Designing an antibody Fv against adenosylcobinamide kinase

A tryptophan, the only one in the sequence, sits on a helix among charged side chains at this site on adenosylcobinamide kinase from Bacillota. The structures here, and every gain, loss or tie, are computed estimates, not measurements.

Target: MVLIIGGAYQGKTEAALEIAGKEPDRVMNRVHEWIRGRMEAGADQDEIRDELFAIAEHRKDMIFVADEIGCGIVPVDAFERKYRETAGRILCDLAKQADEVYRVVAGIPGKIKG

Starting Fv: VH: EVQLQQSGAELVKPGASVKISCKASGYTFTSYHMNWVKQSRGKSLEWIGYINPKNGKTNYNQRFKGKATLTVDKSSSTAYIQLNSLTSEDSAVYYCARGSRINRFILAYWGQGTSVTVSS VL: DIVMTQTTSSLSASLGDRVTISCRASQDVFYNLNWYQQKPDGTVKLLLYYYFAPHSGVPSRFSGSGSGTDYSLTISNLEPEDIATYYCQQSYAPPATFGGGTKLEIK

Backbone model:
């Protein structure tokens, strides 16, 4: 599977769709928001990680797209700090499993793994 | 093989209560959330809520708070739904459905359904 | 609550046909979209989860597609046993809401 990361509004979705070609269903967009939603529903880090990897095992050509989390000022709110840690750890694990990883800056994808 | 066996049909009067059972077999009962779903005649499926059999913790659809109470008996691997203060709007088929291991809202296995008819 | 909409309430098709059943969510469900089959006798079974993944024992003629708010179930090569009502359901956030259903009849 492929992982695409970068800051918000950097053109990650466009890069993912270009890689997907005629198969846009390969793209799971906004994985970082998906992680947040699971945390808000009461799932812990292991549950979220296991669910994400089950998706990847069922469809091995998936393209996961996520914002990079953890840049900037450390949040005051305890949930937001836990979110940054949880999302960061899960996305690192996903990158370790990925065949290719791209980082998109200002609409320009750069391969950083594979 | 996973099986969910529900209790039989109920014919009850308005204002009464009813308790439906769902006996689970073929898996470790405490490892999966048990969900309940309502289907009124000719209408869609409505999620009522779930219960975690391990600790009894529940989550209810707000539309069913005060109407439905979910419980479990771990020793008999049985989940229950109690419906209170029945009206004709509560006439429906009620299903138990086991969640999946990775997402409690993915309803992987279903009971056969229990018909509840509320009539005077 | 996330509203799930199946605009087609019933379909009629012939054996061997391909049909597509649509489902729209009121907000992004991030691929947390599942499909269920309810037979005329009331029996309900999970068909697909995470929009595309088949549950155990589901024939390959059932396939799913979609993203964001728009999802589809495709049944190819219709068989008599496919007479049923098909429901989409989101598993992203409680309450886990269902679509209104699409009843499939075979001529």
């Amino acid at each position: 599977m492929v992982l695409i990361i970068g800051g918000a509004y950097q053109g990650k979705t466009e890069a993912a769709l270009e890689i997907a070609g005629k198969e846009p269903d390969r793209v799971m967009n906004r994985v970082h928001e998906w992680i947040r939603g699971r945390m808000e529903a009461g799932a812990d880090q292991d549950e979220i990680r296991d669910e994400l990897f089950a998706i990847a095992e069922h469809r091995k050509d998936m393209i996961f797209v996520a914002d990079e989390i953890g840049c900037g000022i450390v949040p005051v709110d305890a949930f937001e700090r836990k979110y940054r840690e949880t999302a960061g750890r899960i996305l690192c694990d996903l990158a370790k499993q990925a065949d290719e990883v791209y980082r998109v800056v200002a609409g320009i994808p750069g391969k950083i793994k594979g | 093989e996973v099986q969910l066996q529900q209790s039989g049909a109920e014919l009850v009067k308005p204002g009464a209560s009813v308790k439906i059972s769902c006996k689970a077999s073929g898996y470790t009962f405490t490892s999966y959330h048990m969900n309940w779903v309502k289907q009124s005649r000719g209408k869609s499926l409505e999620w009522i809520g779930y219960i975690n059999p391990k600790n009894g913790k529940t989550n209810y659809n707000q539309r069913f708070k005060g109407k439905a109470t979910l419980t479990v008996d771990k020793s008999s691997s049985t989940a229950y739904i109690q419906l209170n203060s029945l009206t004709s709007e509560d006439s429906a088929v009620y299903y138990c459905a086991r969640g999946s291991r990775i997402n409690r809202f993915i309803l992987a296995y279903w009971g056969q359904g229990t018909s509840v008819t509320v009539s005077s | 609550d996330i509203v799930m909409t199946q605009t087609t309430s019933s379909l009629s098709a012939s054996l061997g046909d391909r049909v597509t059943i649509s489902c729209r969510a009121s907000q992004d469900v991030f691929y947390n979209l599942n499909w269920y089959q309810q037979k005329p006798d009331g029996t309900v079974k999970l068909l697909l989860y995470y929009y595309f993944a088949p549950h155990s024992g589901v024939p390959s003629r059932f396939s799913g597609s979609g993203s964001g708010t728009d999802y589809s179930l495709t049944i190819s090569n219709l068989e008599p046993e496919d007479i049923a009502t098909y429901y989409c359901q989101q598993s992203y956030a409680p309450p886990a809401t269902f679509g209104g259903g699409t009843k499939l009849e075979i001529k």

The prefixes H: and L: mark the antibody's heavy and light chains, each numbered sequentially, and unprefixed residues belong to the target. Each round is compared with the baseline, the best design so far.

Round 1. H:Ile102Thr in CDR-H3 is paired with L:Tyr92Phe in CDR-L3. The isoleucine packs on Glu51, while the tyrosine lies against Trp34 and Gly37 and hydrogen-bonds to Arg38 through its backbone. With both mutations, predicted binding holds about steady, and neither is kept. The threonine touches Asp50 and Glu51, but the phenylalanine retains only Gly37. L:Tyr31 gains a hydrogen bond while L:Tyr51 and L:Gly66 each lose one, so the changes may roughly cancel.

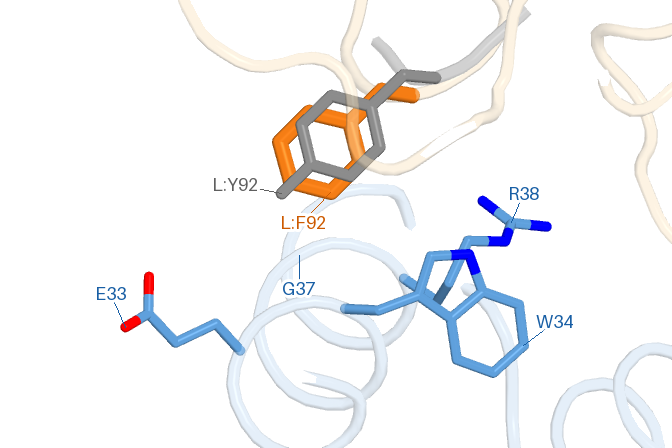
L:Tyr92Phe near Trp34, Gly37 and Arg38, with the old side chain gray, the new one orange and target residues blue. Throughout, dashed lines are the polar contacts of just the one model drawn; a bond that most other predictions lack is treated as absent in the text.

Round 2. H:Ile102Val trims the side chain resting on Glu51. When it is introduced into the baseline, modelled binding barely moves, and isoleucine stays. Valine covers Asp50 and Glu51, suggesting that the extra carbon is dispensable.

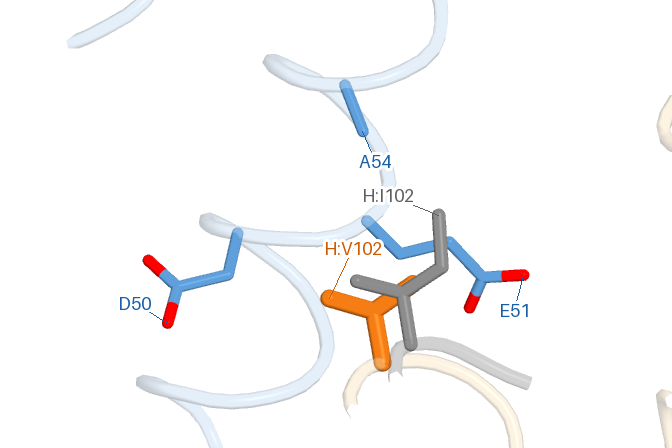
H:Ile102Val beside Asp50, Glu51 and Ala54.

Round 3. H:Ile102Tyr puts an aromatic ring at the same Glu51 contact. The predicted complex is essentially no different, and the baseline stands. Tyrosine spreads across Asp50, Glu51 and Ala54, but covering more of this acidic helix apparently earns little.

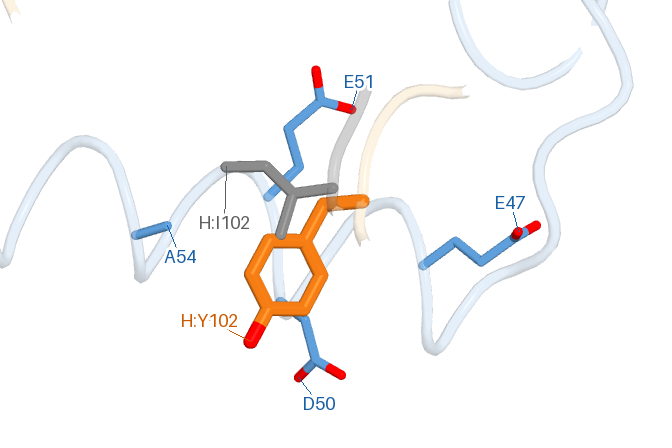
H:Ile102Tyr with Asp50, Glu51 and Ala54.

Round 4. H:Asn103Asp alters a hydrogen-bond partner of Glu51, and L:Phe30Val removes a CDR-L1 ring lying on Arg30, Glu33 and Trp34. Under these mutations, the interface is expected to become far weaker, and both are dropped. No reliable binding geometry emerges. A carboxylate facing Glu51 could be repelled, and valine may be too short to replace the ring, but the effects cannot be separated.

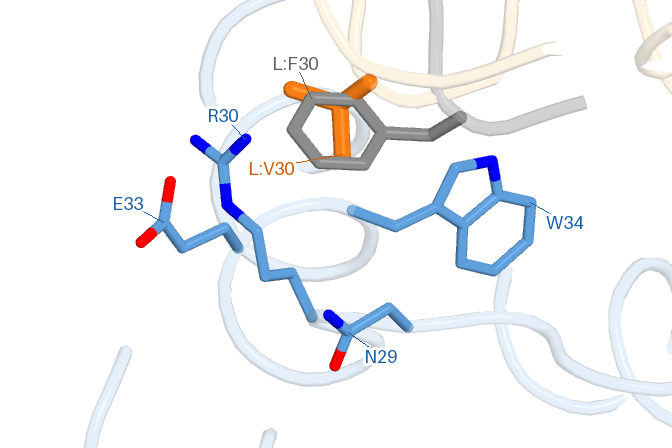
L:Phe30Val near Arg30, Glu33 and Trp34.

Round 5. L:Asp28Asn neutralizes the salt-bridge partner of Arg30, while L:Phe30Ala strips away the ring beside Trp34. With this pair, predicted binding weakens, so the baseline stays. The Fv's placement is again uncertain. Losing the charge, the aromatic packing or both could loosen CDR-L1's hold.

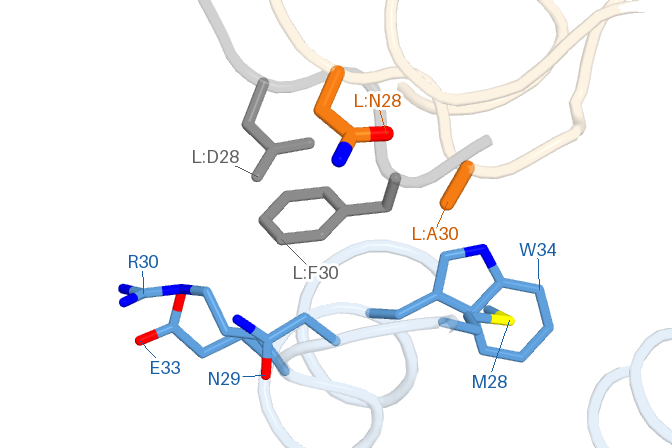
L:Asp28Asn and L:Phe30Ala around Arg30, Glu33 and Trp34.

Round 6. L:Tyr31Trp is combined with L:Tyr50Lys in CDR-L2. The first tyrosine packs on Val27 and Met28 and hydrogen-bonds to the Val27 backbone; the second bonds to Glu51 and packs on it and Ile55. When these enter the baseline, computed binding holds about level, and they are not kept. Tryptophan retains only Met28, while lysine preserves the packing and forms a salt bridge with Glu51. That bridge may offset the lost backbone bonds, including two to Asp25.

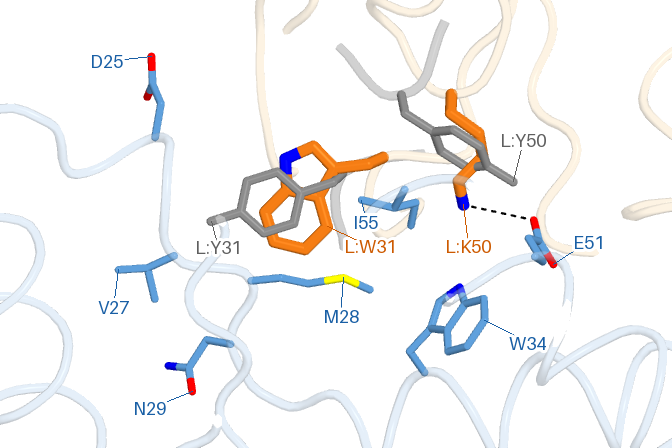
L:Tyr31Trp and L:Tyr50Lys with Val27, Met28, Glu51 and Ile55.

Round 7. L:Tyr51Ser shrinks a CDR-L2 residue that packs on Asp25 and hydrogen-bonds to its backbone and to Arg59. The predicted complex is much tighter, and this becomes the baseline. Serine makes no lasting target contact, but L:Tyr31 now bonds to the Asp25 backbone, and H:Arg104 packs and bonds at Gly42. My inference is that the bulky ring, despite its contacts, kept neighboring residues from seating well.

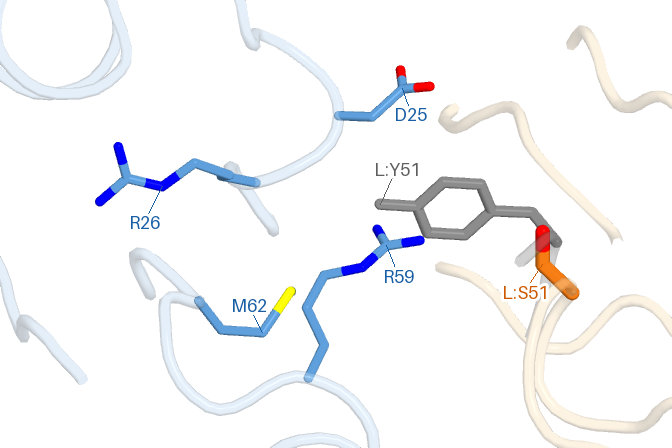
L:Tyr51Ser near Asp25, Arg26, Arg59 and Met62.

Round 8. H:Ile102Tyr returns alongside L:Ala53Ser. Here the isoleucine rests on Asp50 and Glu51, and the CDR-L2 alanine on His58. Under these mutations, the modelled interface becomes far weaker, and both are discarded. Tyrosine adds Ala54 and serine still meets His58, but H:Asn103 loses a hydrogen bond to Arg38 and H:Arg104 its packing on Gly42. Since the tyrosine was neutral earlier, the polar serine is a suspect, although the baseline has changed since then.

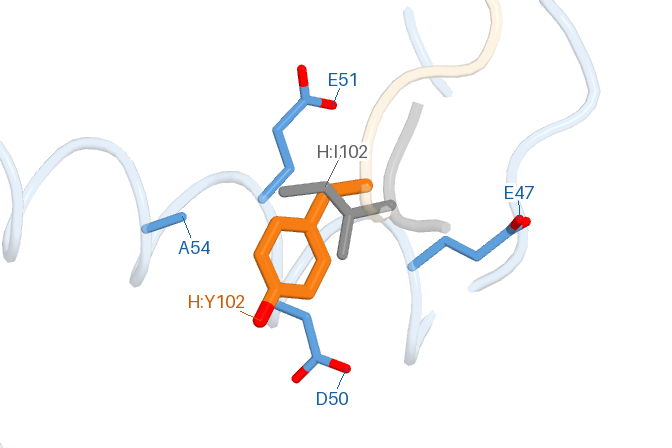
H:Ile102Tyr against Asp50, Glu51 and Ala54.

Round 9. L:Tyr50Arg changes the residue on Glu51 and Ile55, and L:Phe52Glu replaces the ring on His58 and Arg59. With both, predicted binding weakens sharply, and neither survives. There is no trustworthy pose to inspect. The charges look complementary, and lysine was tolerated at L:50 in another pairing, so I suspect the lost phenylalanine packing, though arginine may also fit poorly.

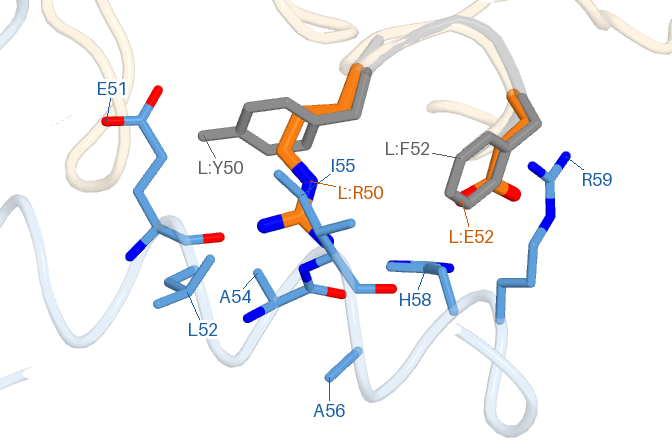
L:Tyr50Arg and L:Phe52Glu laid onto the earlier design's pose, near Glu51, Ile55, His58 and Arg59.

Round 10. L:Phe30His swaps the ring on Arg30 and Trp34 for a smaller, polar one. When it is introduced into the baseline, computed binding declines steeply, so phenylalanine stays. Histidine keeps Trp34 and bonds to the Asn29 backbone, but leaves Arg30. The L:Asp28 salt bridge goes too, as do the CDR-H3 bond to Arg38 and packing on Gly42. Phenylalanine probably holds Arg30 in position for that bridge, consistent with the losses in both pairs that shortened it.

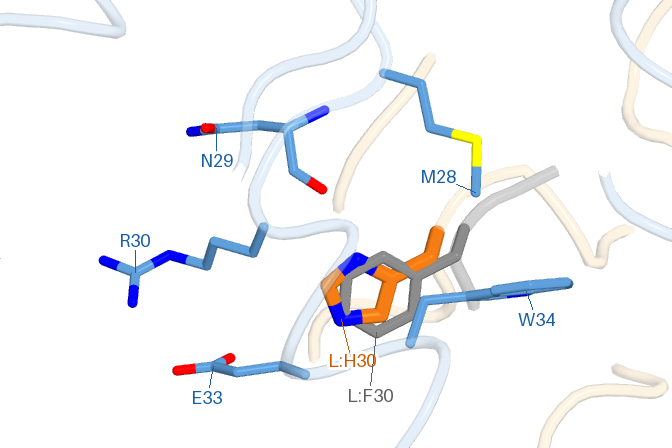
L:Phe30His beside Asn29, Arg30 and Trp34.

Round 11. L:Tyr31Ser comes with L:Ser91Ala in CDR-L3. The tyrosine now bonds to the Asp25 and Val27 backbones and packs on Met28 and Met62, whereas the serine only grazes Arg38. The predicted complex is much weaker, and the pair is rejected. Alanine still brushes Arg38, but L:Ser31 has no steady partner, and the L:Ser67 bond to Asp25 and L:Tyr92 packing on Arg38 disappear. Losing the ring is the likelier cause, since a tryptophan here could at least reach Met28.

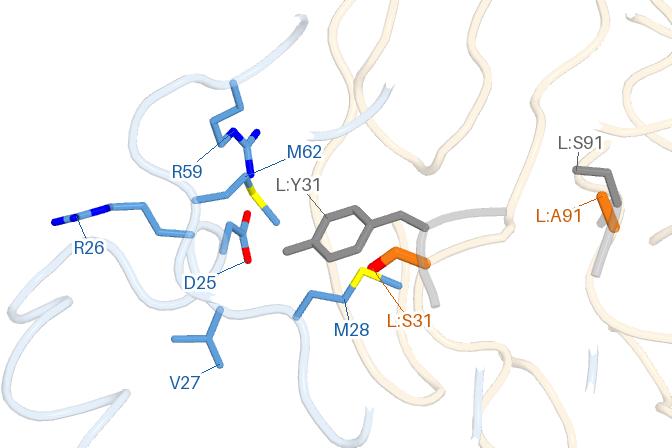
L:Tyr31Ser and L:Ser91Ala, with Asp25, Val27, Met28 and Met62 drawn.

Round 12. L:Phe52Ile and L:Tyr92Ser replace two rings, one on His58 and Arg59, the other on Trp34, Gly37 and Arg38. Under this combination, the interface is expected to weaken greatly, and the baseline stands. The Fv finds no convincing placement. Either position may need a broad, flat face, which neither replacement offers.

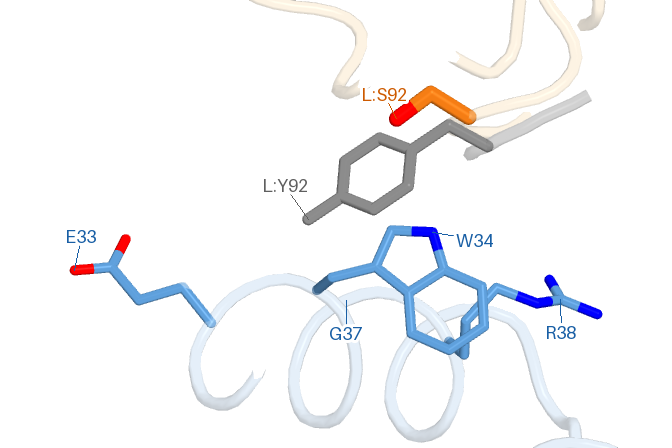
L:Tyr92Ser near Trp34, Gly37 and Arg38.

Round 13. H:Phe105Ile alters a CDR-H3 residue that skims Arg38 and Ala41, and L:Phe52Pro replaces the ring on His58 and Arg59. With these mutations, modelled binding weakens, and both are dropped. Isoleucine has no stable contact, and proline keeps only Arg59. L:Tyr31 picks up Arg59, but CDR-H3 again loses its Arg38 bond and Gly42 packing. Every replacement of L:Phe52 has accompanied a loss, which implicates the ring, though none was tested alone.

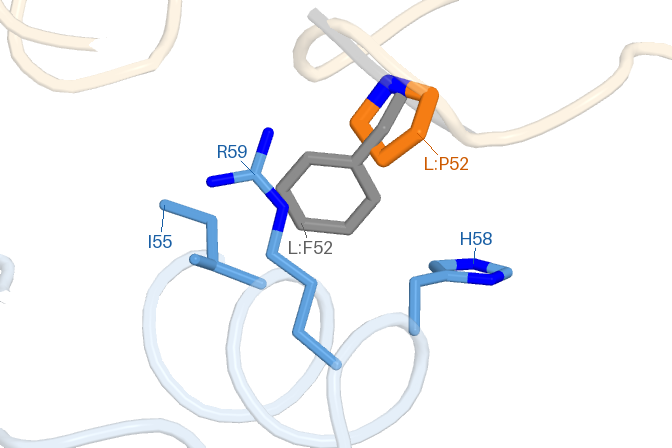
L:Phe52Pro with Ile55, His58 and Arg59.

Round 14. L:Asn32Asp in CDR-L1 is paired with L:Tyr92Phe. The asparagine lightly touches Trp34, Arg38 and Glu51, and the tyrosine covers Trp34, Gly37 and Arg38. When both enter the baseline, predicted binding improves, and they are carried forward. Aspartate hydrogen-bonds to Trp34, presumably at the indole NH, while phenylalanine preserves the tyrosine's packing and backbone bond. The new bond may outweigh both the nearby like charge of Glu51 and the lost L:Ser67 bond to Asp25, but neither mutation can be credited alone.

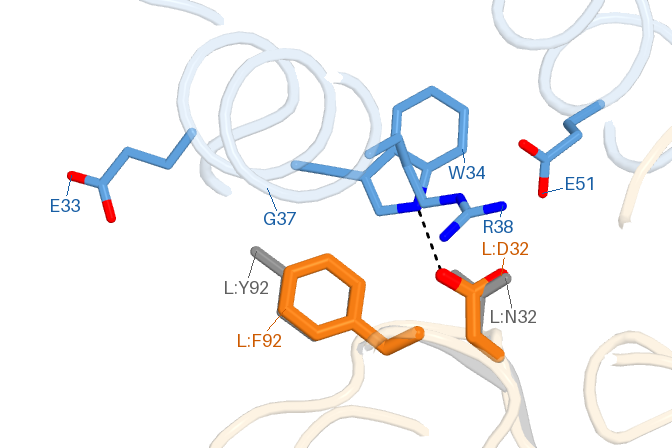
L:Asn32Asp and L:Tyr92Phe around Trp34, Gly37, Arg38 and Glu51.

Round 15. H:Ile102Leu moves the branch point of the side chain on Asp50 and Glu51. The computed complex is about as tight as before, and isoleucine is retained. Leucine touches only Asp50, again suggesting that the exact packing here matters little.

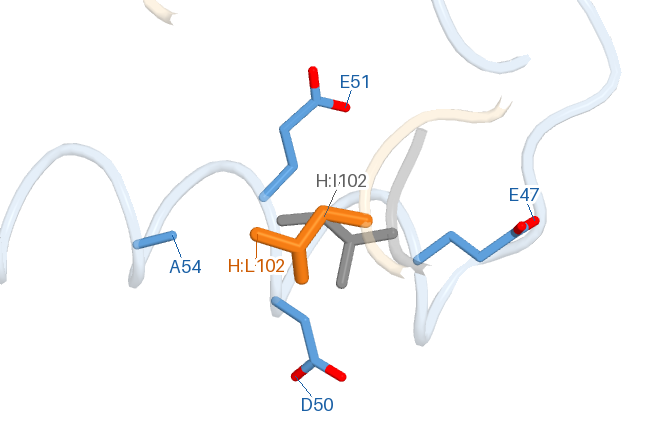
H:Ile102Leu beside Asp50 and Glu51.

The best design is that of round 14, carrying L:Asn32Asp, L:Tyr51Ser and L:Tyr92Phe. It has a confidently modelled interface and is predicted to bind far better than the start.

Final Fv: VH: EVQLQQSGAELVKPGASVKISCKASGYTFTSYHMNWVKQSRGKSLEWIGYINPKNGKTNYNQRFKGKATLTVDKSSSTAYIQLNSLTSEDSAVYYCARGSRINRFILAYWGQGTSVTVSS VL: DIVMTQTTSSLSASLGDRVTISCRASQDVFYDLNWYQQKPDGTVKLLLYYSFAPHSGVPSRFSGSGSGTDYSLTISNLEPEDIATYYCQQSFAPPATFGGGTKLEIK

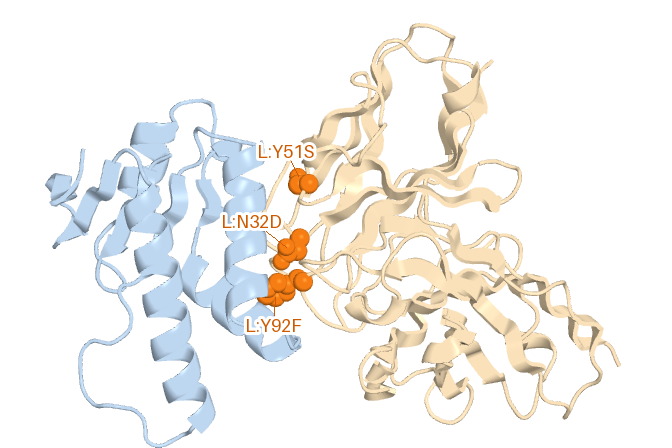
The final complex, with the target pale blue, the Fv pale orange and side chains that differ from the start as orange spheres.

The predictions favor an interface carried mainly by light-chain aromatics: phenylalanine at L:30 against Arg30 and Trp34, tyrosine at L:31 on the methionines and nearby backbone, phenylalanine at L:52 over His58 and Arg59, and a ring at L:92 along Trp34 to Arg38. Of these, only L:30 was tested alone. Polar partners complete the modelled fit, with L:Asp28 at Arg30, L:Asp32 at Trp34, L:Tyr50 and H:Asn103 at Glu51, and H:Arg104 at Glu47. A small serine is strongly favored over tyrosine at L:51, alanine is the safer choice at L:53, and H:102 tolerates varied shapes. The results argue against bulk at L:51, histidine at L:30, and trading the four rings for small or charged side chains, even where the charges look complementary.